# Nanobody variants against a ribosome hibernation promoting factor

The target was the ribosome hibernation promoting factor of a Planctomycetota bacterium.

Target sequence: MIVTFTPLLDRGLAVVGEEAPIMVDIHISGVHFQVSEKIKTHIHEKLGSLSRFHTGLKTLHVTIHEAEKFGYRVDVDMHLPHGKHVVAHDNEETVYSAIDMVSDKCAAQLRKIHEREIDSHRHAAVIR

Starting nanobody, numbered sequentially along the chain: EVQLVESGGGLVQAGGSLRLSCVASGITISDHVMAWYRQPPGNERDWVATIYGDRTTYADSVKGRFTVSRDNAKNTLYLQMNSLEPEDTATYYCWDQDNSIWGQGTLVTVSS

The predicted pose of the binder on its target:
């Protein structure tokens, strides 16, 4: 069997004999900004790994703005089960810095949500 | 105790306007990522708008009609809804993303 490189999105979650691993669908848009392949690769590398913090992460949308006066804004909208969206953004002088910073924010928020879900299942009596 | 309390919902005719409020207590929300969501009857909760610092983002379905804002002195998040359509009928929730806390919701019904 060929392990398909689907890419940068699912780097360590190979489950033999079960349904195919859930791949995070990353939708990338530029607003007044052409997103290069190098930038797309960086986005997939940084944000594709976010599913390791919350396996319910199925889809995320990345929007990149080149700011009118300076720098870049990166917006991320992560879609989680049960109608939950985690939205983060950051502005930096470079698009790579903005992607890195917003990725850290996303990771922290996903960890918190996951931990609260685990606590809820284990204690049943507490809703968070 | 941290709470978010929404208000301002009600029945409105299509084409009308409403302003929703979300008052936070037990936390200061001025530098948080705050959002509005809505849950149409019998459907999943949908993202509406997010505010962080001086930035706002909107779902395509509400762009140009809805405006999210906040008043830091009142520790309150707002959603100004204009040109309302029957499809905007839903229970509206505010969410503090930083703490992952929801309000209890306020019902908006838009009649045709």

All structures and binding effects described here were computed, and none were measured.

## The CDR2 and CDR3 loops

The first variant changed the nanobody from T to I at position 50 and R to L at 55, both in CDR2, and D to Q at 98 in CDR3. It was inferior to the starting sequence by the score. Neither sequence settled into a reliable pose on the target, so contacts could not explain the difference. The start remained the parent sequence.

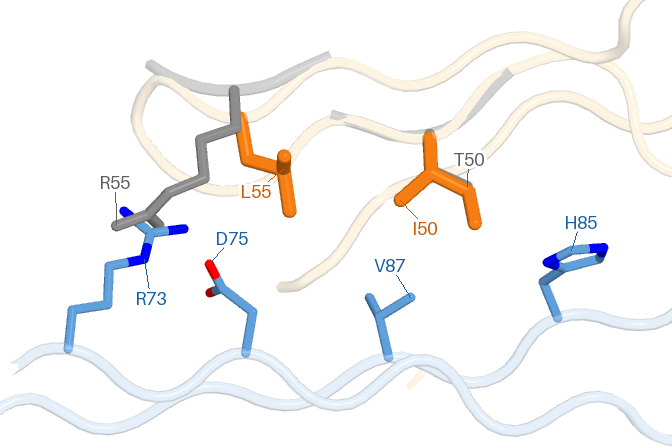
R to L at 55 and T to I at 50 near target R73, D75, H85 and V87, with the old binder overlaid on the new pose, old side chains in gray, new ones in orange and target residues in blue. These views use one predicted model apiece and draw its polar contacts as dashes; the text counts only contacts that most of the models share.

The next variant combined T to I at position 50, T to N at 57 and Q to F at 97. Predicted binding was reduced. The placement on the target was again too uncertain to interpret, and the changes were dropped.

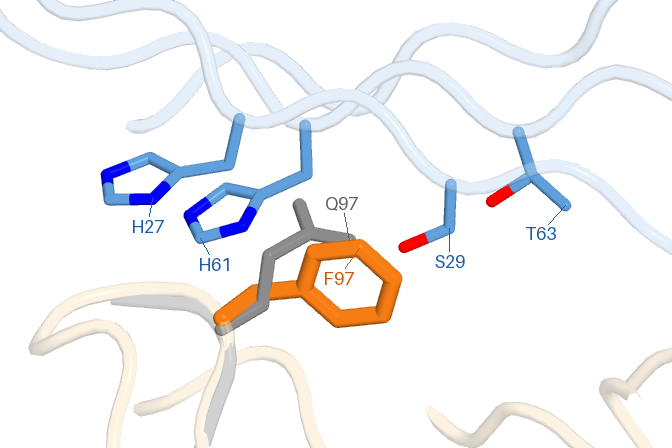
Q to F at 97 with target H27, S29, H61 and T63, the old binder overlaid on the new pose.

T to I at position 50 was then made alone, and the modelled interface improved. The nanobody now took a defined pose, with I50 against H85 and V87 on a strand of the target. Isoleucine is branched like threonine but larger and fully nonpolar, which probably suited a patch formed by a histidine ring and a valine. The accompanying changes in the earlier variants had evidently outweighed this benefit. I50 entered the parent sequence.

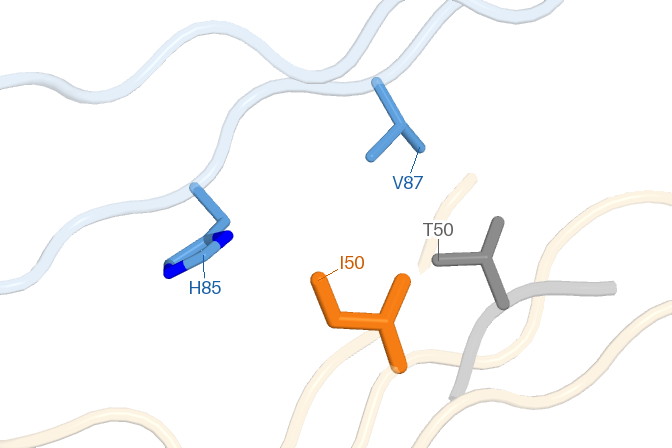
T to I at 50 beside target H85 and V87.

## Contacts with the target's strands and helix

Three changes followed: V to L at position 33 in CDR1, Y to R at 52 in CDR2 and N to S at 99 in CDR3. Predicted binding was greatly reduced, and the pose became uncertain. In the parent sequence, V33 had touched target V87, Y52 had covered target V87 and H89, and the backbone of N99 had hydrogen-bonded to target R116. Replacing a ring with a flexible cation near target R73 may have been costly, but the three effects could not be separated.

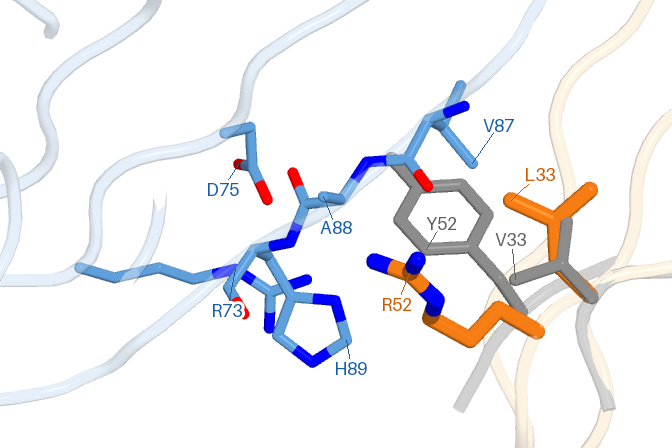
Y to R at 52 and V to L at 33, overlaid on the parent pose, with target R73, D75, V87 and H89.

Y to F at position 52, by itself, was inferior by the score. Phenylalanine kept the ring that had lain on target V87 and H89, yet the nanobody no longer had a dependable placement. The missing hydroxyl had made no identified hydrogen bond in this parent, so the contacts left the loss unexplained. Y52 was retained.

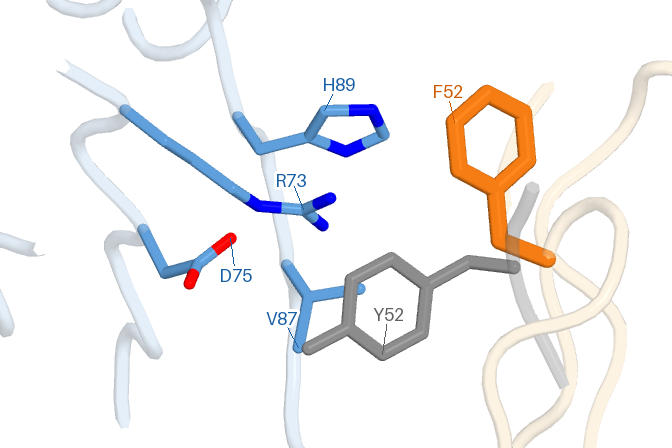
Y to F at 52, overlaid on the parent pose, with target R73, D75, V87 and H89.

With T to I at position 57 in CDR2 and S to L at 100 in CDR3, the modelled interface improved greatly. S100 had touched only target R116. L100 reached K112, I113 and R116 on the target's helix, and its backbone hydrogen-bonded to R116. Leucine is well suited to lying between an isoleucine and the hydrocarbon stems of lysine and arginine. I57 merely grazed target D77 and V87, where T57 had made no lasting contact.

Elsewhere, framework residue W47 gained a backbone-to-backbone hydrogen bond with target G83 and another bond to target H85, while Y52 bonded to target D75. The nanobody's V33 lost contact with target V87, and its W95 with target I113. L100 looked the likelier source of the gain, though it was not tested alone. Both changes were carried forward.

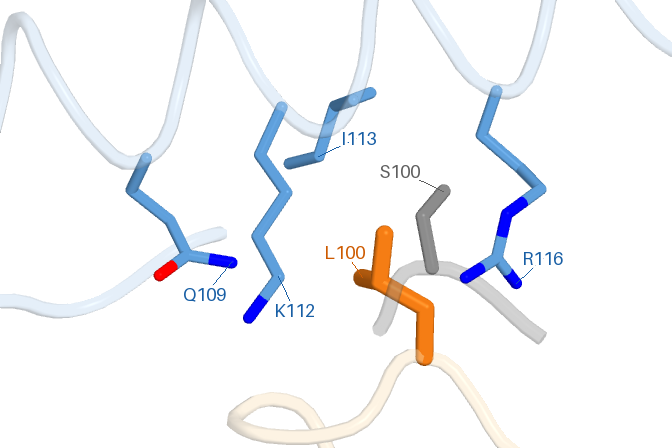
S to L at 100 with target Q109, K112, I113 and R116.

## CDR2 and the surface around target R73

A variant with Y to F at position 52, G to Y at 53 and R to T at 55 was superior by the score. R55 had formed a salt bridge with target D75 but had also sat close to the like charge of target R73. The neutral T55 gave up the salt bridge and hydrogen-bonded to R73, plausibly relieving the repulsion. Y53 added packing against R73 where glycine had offered no stable contact, and the nanobody's Q97 came to rest on target V87.

F52 lost the hydrogen bond to target D75 but still lay against D75, V87 and H89. A change that had been unfavorable alone was thus accommodated in this setting. All three changes joined the parent sequence.

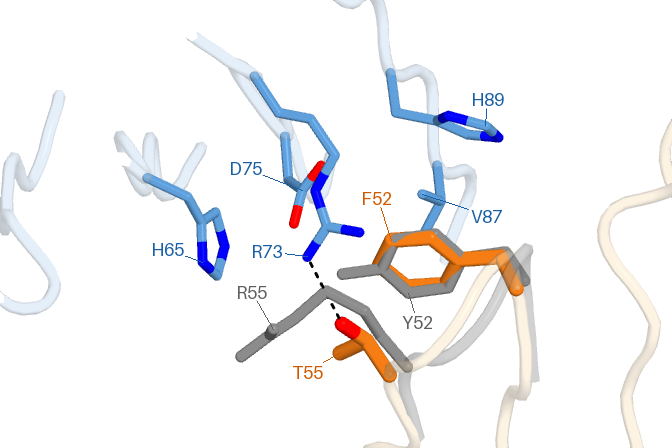
Y to F at 52 and R to T at 55 with target R73, D75, V87 and H89.

Next came F to W at position 52, Y to F at 53 and D to S at 98. Predicted binding was essentially unchanged. W52 kept the packing and restored a hydrogen bond to target D75, as its ring NH allows. F53 touched target R73 as tyrosine had, and S98 preserved the backbone bond to target K112. I50, however, lost contact with target V87. Small gains and losses may have cancelled, and the parent sequence was kept.

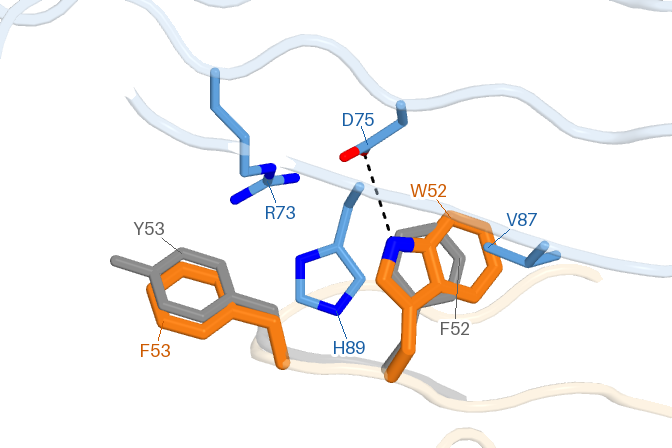
F to W at 52 and Y to F at 53 with target R73, D75, V87 and H89.

Changing F to Y at position 52 together with D to E at 54 made the modelled interface deteriorate. Y52 regained the hydrogen bond to target D75, and E54 formed a salt bridge with target R73 just as D54 had. These contacts gave no clear reason for the decline, although the longer glutamate may have fitted less comfortably. The extra hydrogen bond was not enough to favor this pair, and neither change was adopted.

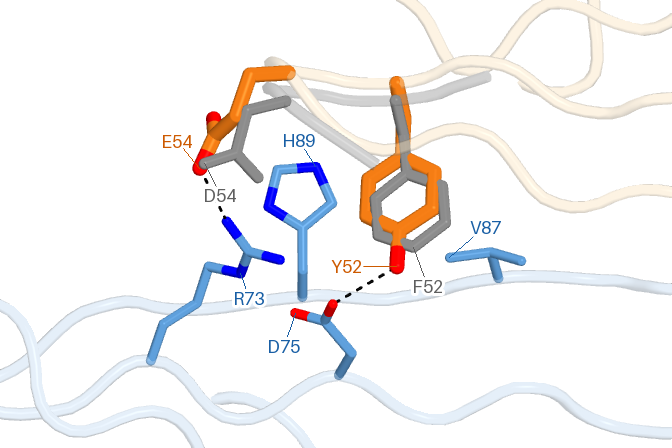
F to Y at 52 and D to E at 54 with target R73, D75, V87 and H89.

For F to W at position 52, Y to V at 53 and D to Y at 98, predicted binding was improved. W52 again bonded to target D75, and I50 again lost target V87. The compact V53 touched both R73 and H89 of the target, whereas Y53 had reached only R73. The backbone of Y98 bonded to target Q109 as well as K112, perhaps through a small shift of the loop. Because W52 had also appeared in the variant that made no difference, the advantage probably came from V53, Y98 or their combination with it. This variant became the parent sequence.

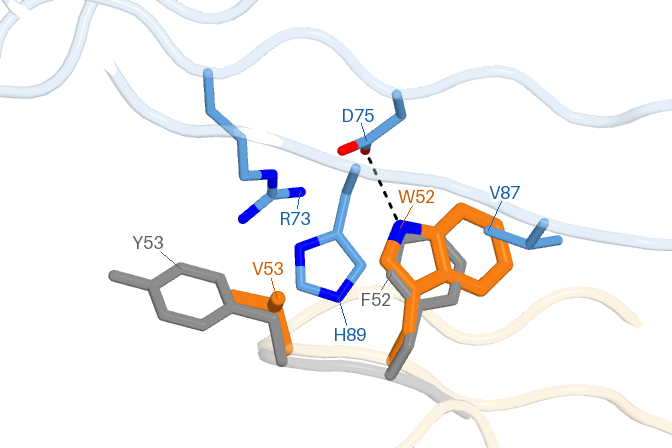
F to W at 52 and Y to V at 53 with target R73, D75, V87 and H89.

## Polar and nonpolar contacts across the three loops

T to E at position 55 and Y to E at 98 gave a variant that was far inferior by the score and lacked a reliable pose. T55 had bonded to target R73, and the backbone of Y98 to target Q109 and K112. Acids might seem suited to these basic neighbors, but E55 would also lie near target D75 and the nanobody's own D54. Position 98 had previously accommodated aspartate, so negative charge there was an incomplete explanation.

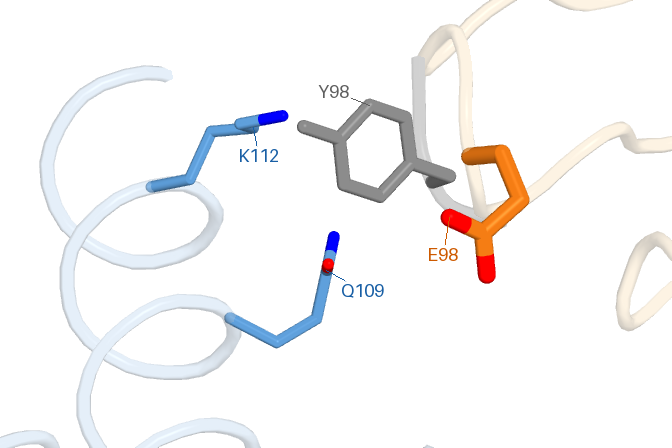
Y to E at 98, overlaid on the parent pose, with target Q109 and K112.

Q to K at position 97 was tested alone, and predicted binding was sharply reduced, with no trustworthy pose remaining. Q97 had packed against target V86 and V87, hydrogen-bonded to the backbone of V87, and bonded through its own backbone to target Q109. It thereby linked the target's strand and helix. Lysine lacks the neutral amide that can pair with an exposed backbone, and it probably placed a charge in an enclosed spot.

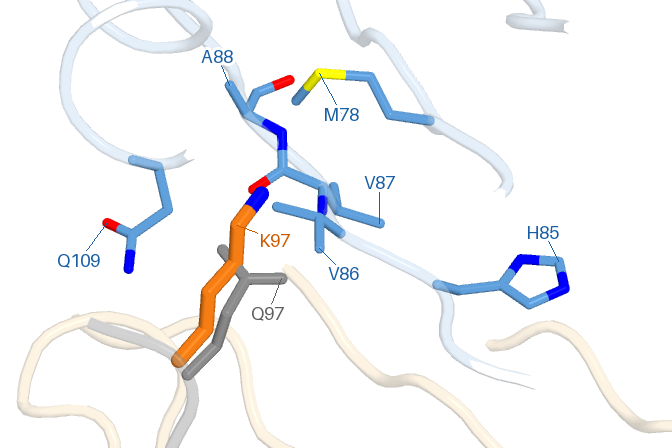
Q to K at 97, overlaid on the parent pose, with target V86, V87 and Q109.

After V to L at position 33 and W to E at 52, the modelled interface deteriorated severely and the placement became uncertain. V33 had been back in contact with target V87, while W52 had covered target D75, V87 and H89. Glutamate removed that broad ring and brought an acid toward D75, a plausible cause. However, L33 was present in both variants that put a charge at 52, so it may have shared responsibility.

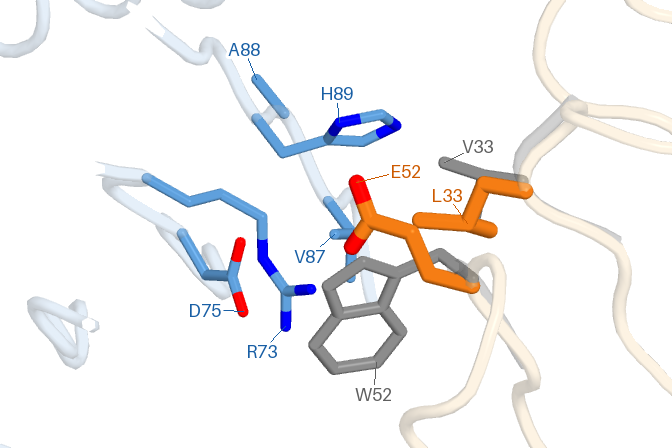
W to E at 52 and V to L at 33, overlaid on the parent pose, with target R73, D75, V87 and H89.

The variant with I to L at position 50 and I to V at 57 was far inferior by the score, and its pose was unreliable. I50 had rested on target H85, and I57 had only brushed target D77 and H85. Both replacements were nonpolar, which suggested that side-chain shape mattered beyond hydrophobicity, though the pair did not reveal at which position.

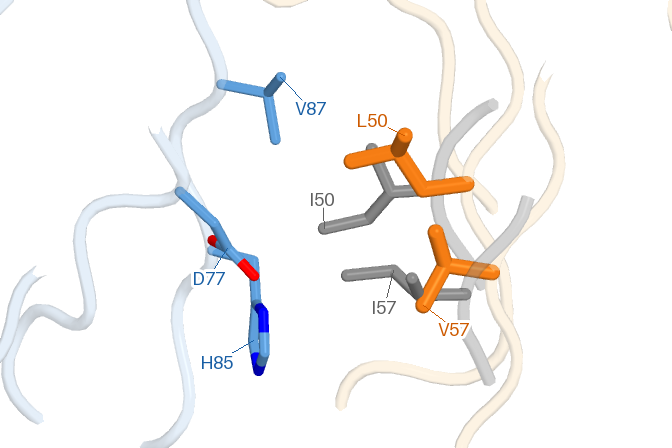
I to L at 50 and I to V at 57 with target D77, H85 and V87.

D to Y at position 54 was paired with T to E at 55. Predicted binding was greatly reduced, leaving no well-defined complex. The changes replaced both polar partners of target R73, the salt bridge from D54 and the hydrogen bond from T55. Moving the acid one position along apparently did not compensate, possibly because it then approached target D75.

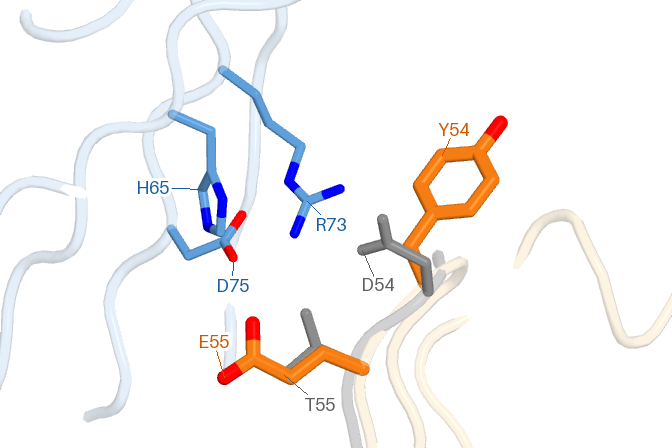
D to Y at 54 and T to E at 55, overlaid on the parent pose, with target H65, R73 and D75.

With Q to I at position 97, the modelled interface deteriorated markedly and the pose was no longer dependable. Isoleucine might have packed on target V86 and V87, but its side chain could not hydrogen-bond to the V87 backbone. Since charged and nonpolar replacements had each been unfavorable alone, glutamine's amide and reach appeared to be what this site needed. The parent sequence was kept.

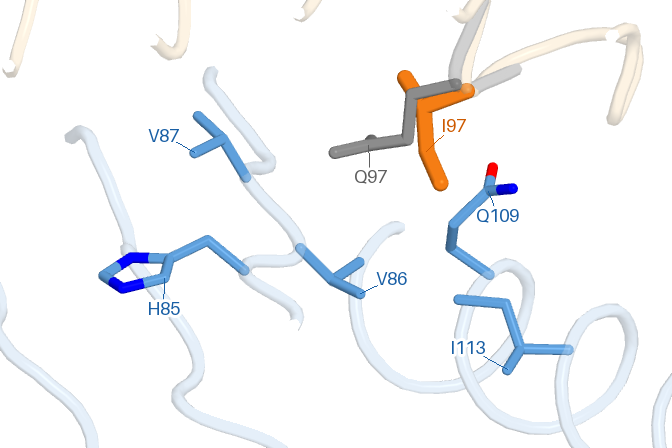
Q to I at 97, overlaid on the parent pose, with target V86, V87, Q109 and I113.

## The whole interface

The best design overall was the parent sequence carrying I50, W52, V53, T55, I57, Y98 and L100. It was far superior to the start by the score, and its interface was predicted with confidence.

Final nanobody: EVQLVESGGGLVQAGGSLRLSCVASGITISDHVMAWYRQPPGNERDWVAIIWVDTTIYADSVKGRFTVSRDNAKNTLYLQMNSLEPEDTATYYCWDQYNLIWGQGTLVTVSS

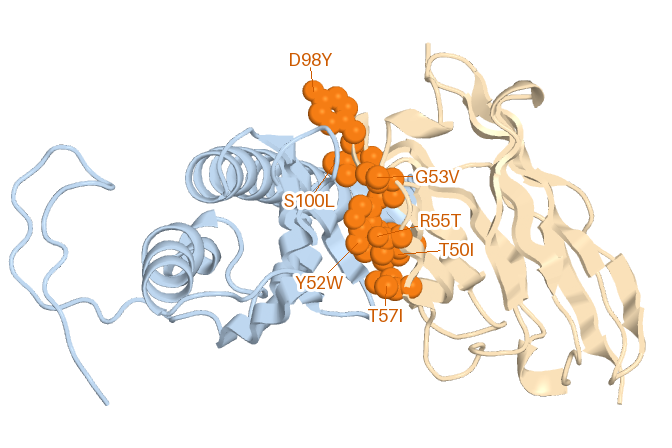
The final complex, with the target in pale blue, the nanobody in pale orange and side chains that differ from the start as orange spheres.

The predictions favored a binder spanning the target's strands and the adjoining helix. On the strands, they favored isoleucine at 50 against target H85, an aromatic ring at 52 over target D75, V87 and H89, and valine at 33 against V87. Around target R73, the preferred set was a compact nonpolar residue at 53, aspartate at 54 and a small, neutral hydrogen-bonding residue at 55.

In CDR3, the predictions favored glutamine at 97 to meet the backbone of target V87, backbone bonds from position 98 to target Q109 and K112, and leucine at 100 against target K112, I113 and R116. The unchanged framework also contributed, with Y37 at target K84 and H85, E44 at H82, and W47 at G83 and H85.

The clearest change to avoid was replacing Q97. On the less direct evidence of combined changes, the predictions also disfavored a charge at 52, glutamate at 55, leucine at 33, and swapping the isoleucines at 50 and 57 for similar nonpolar residues.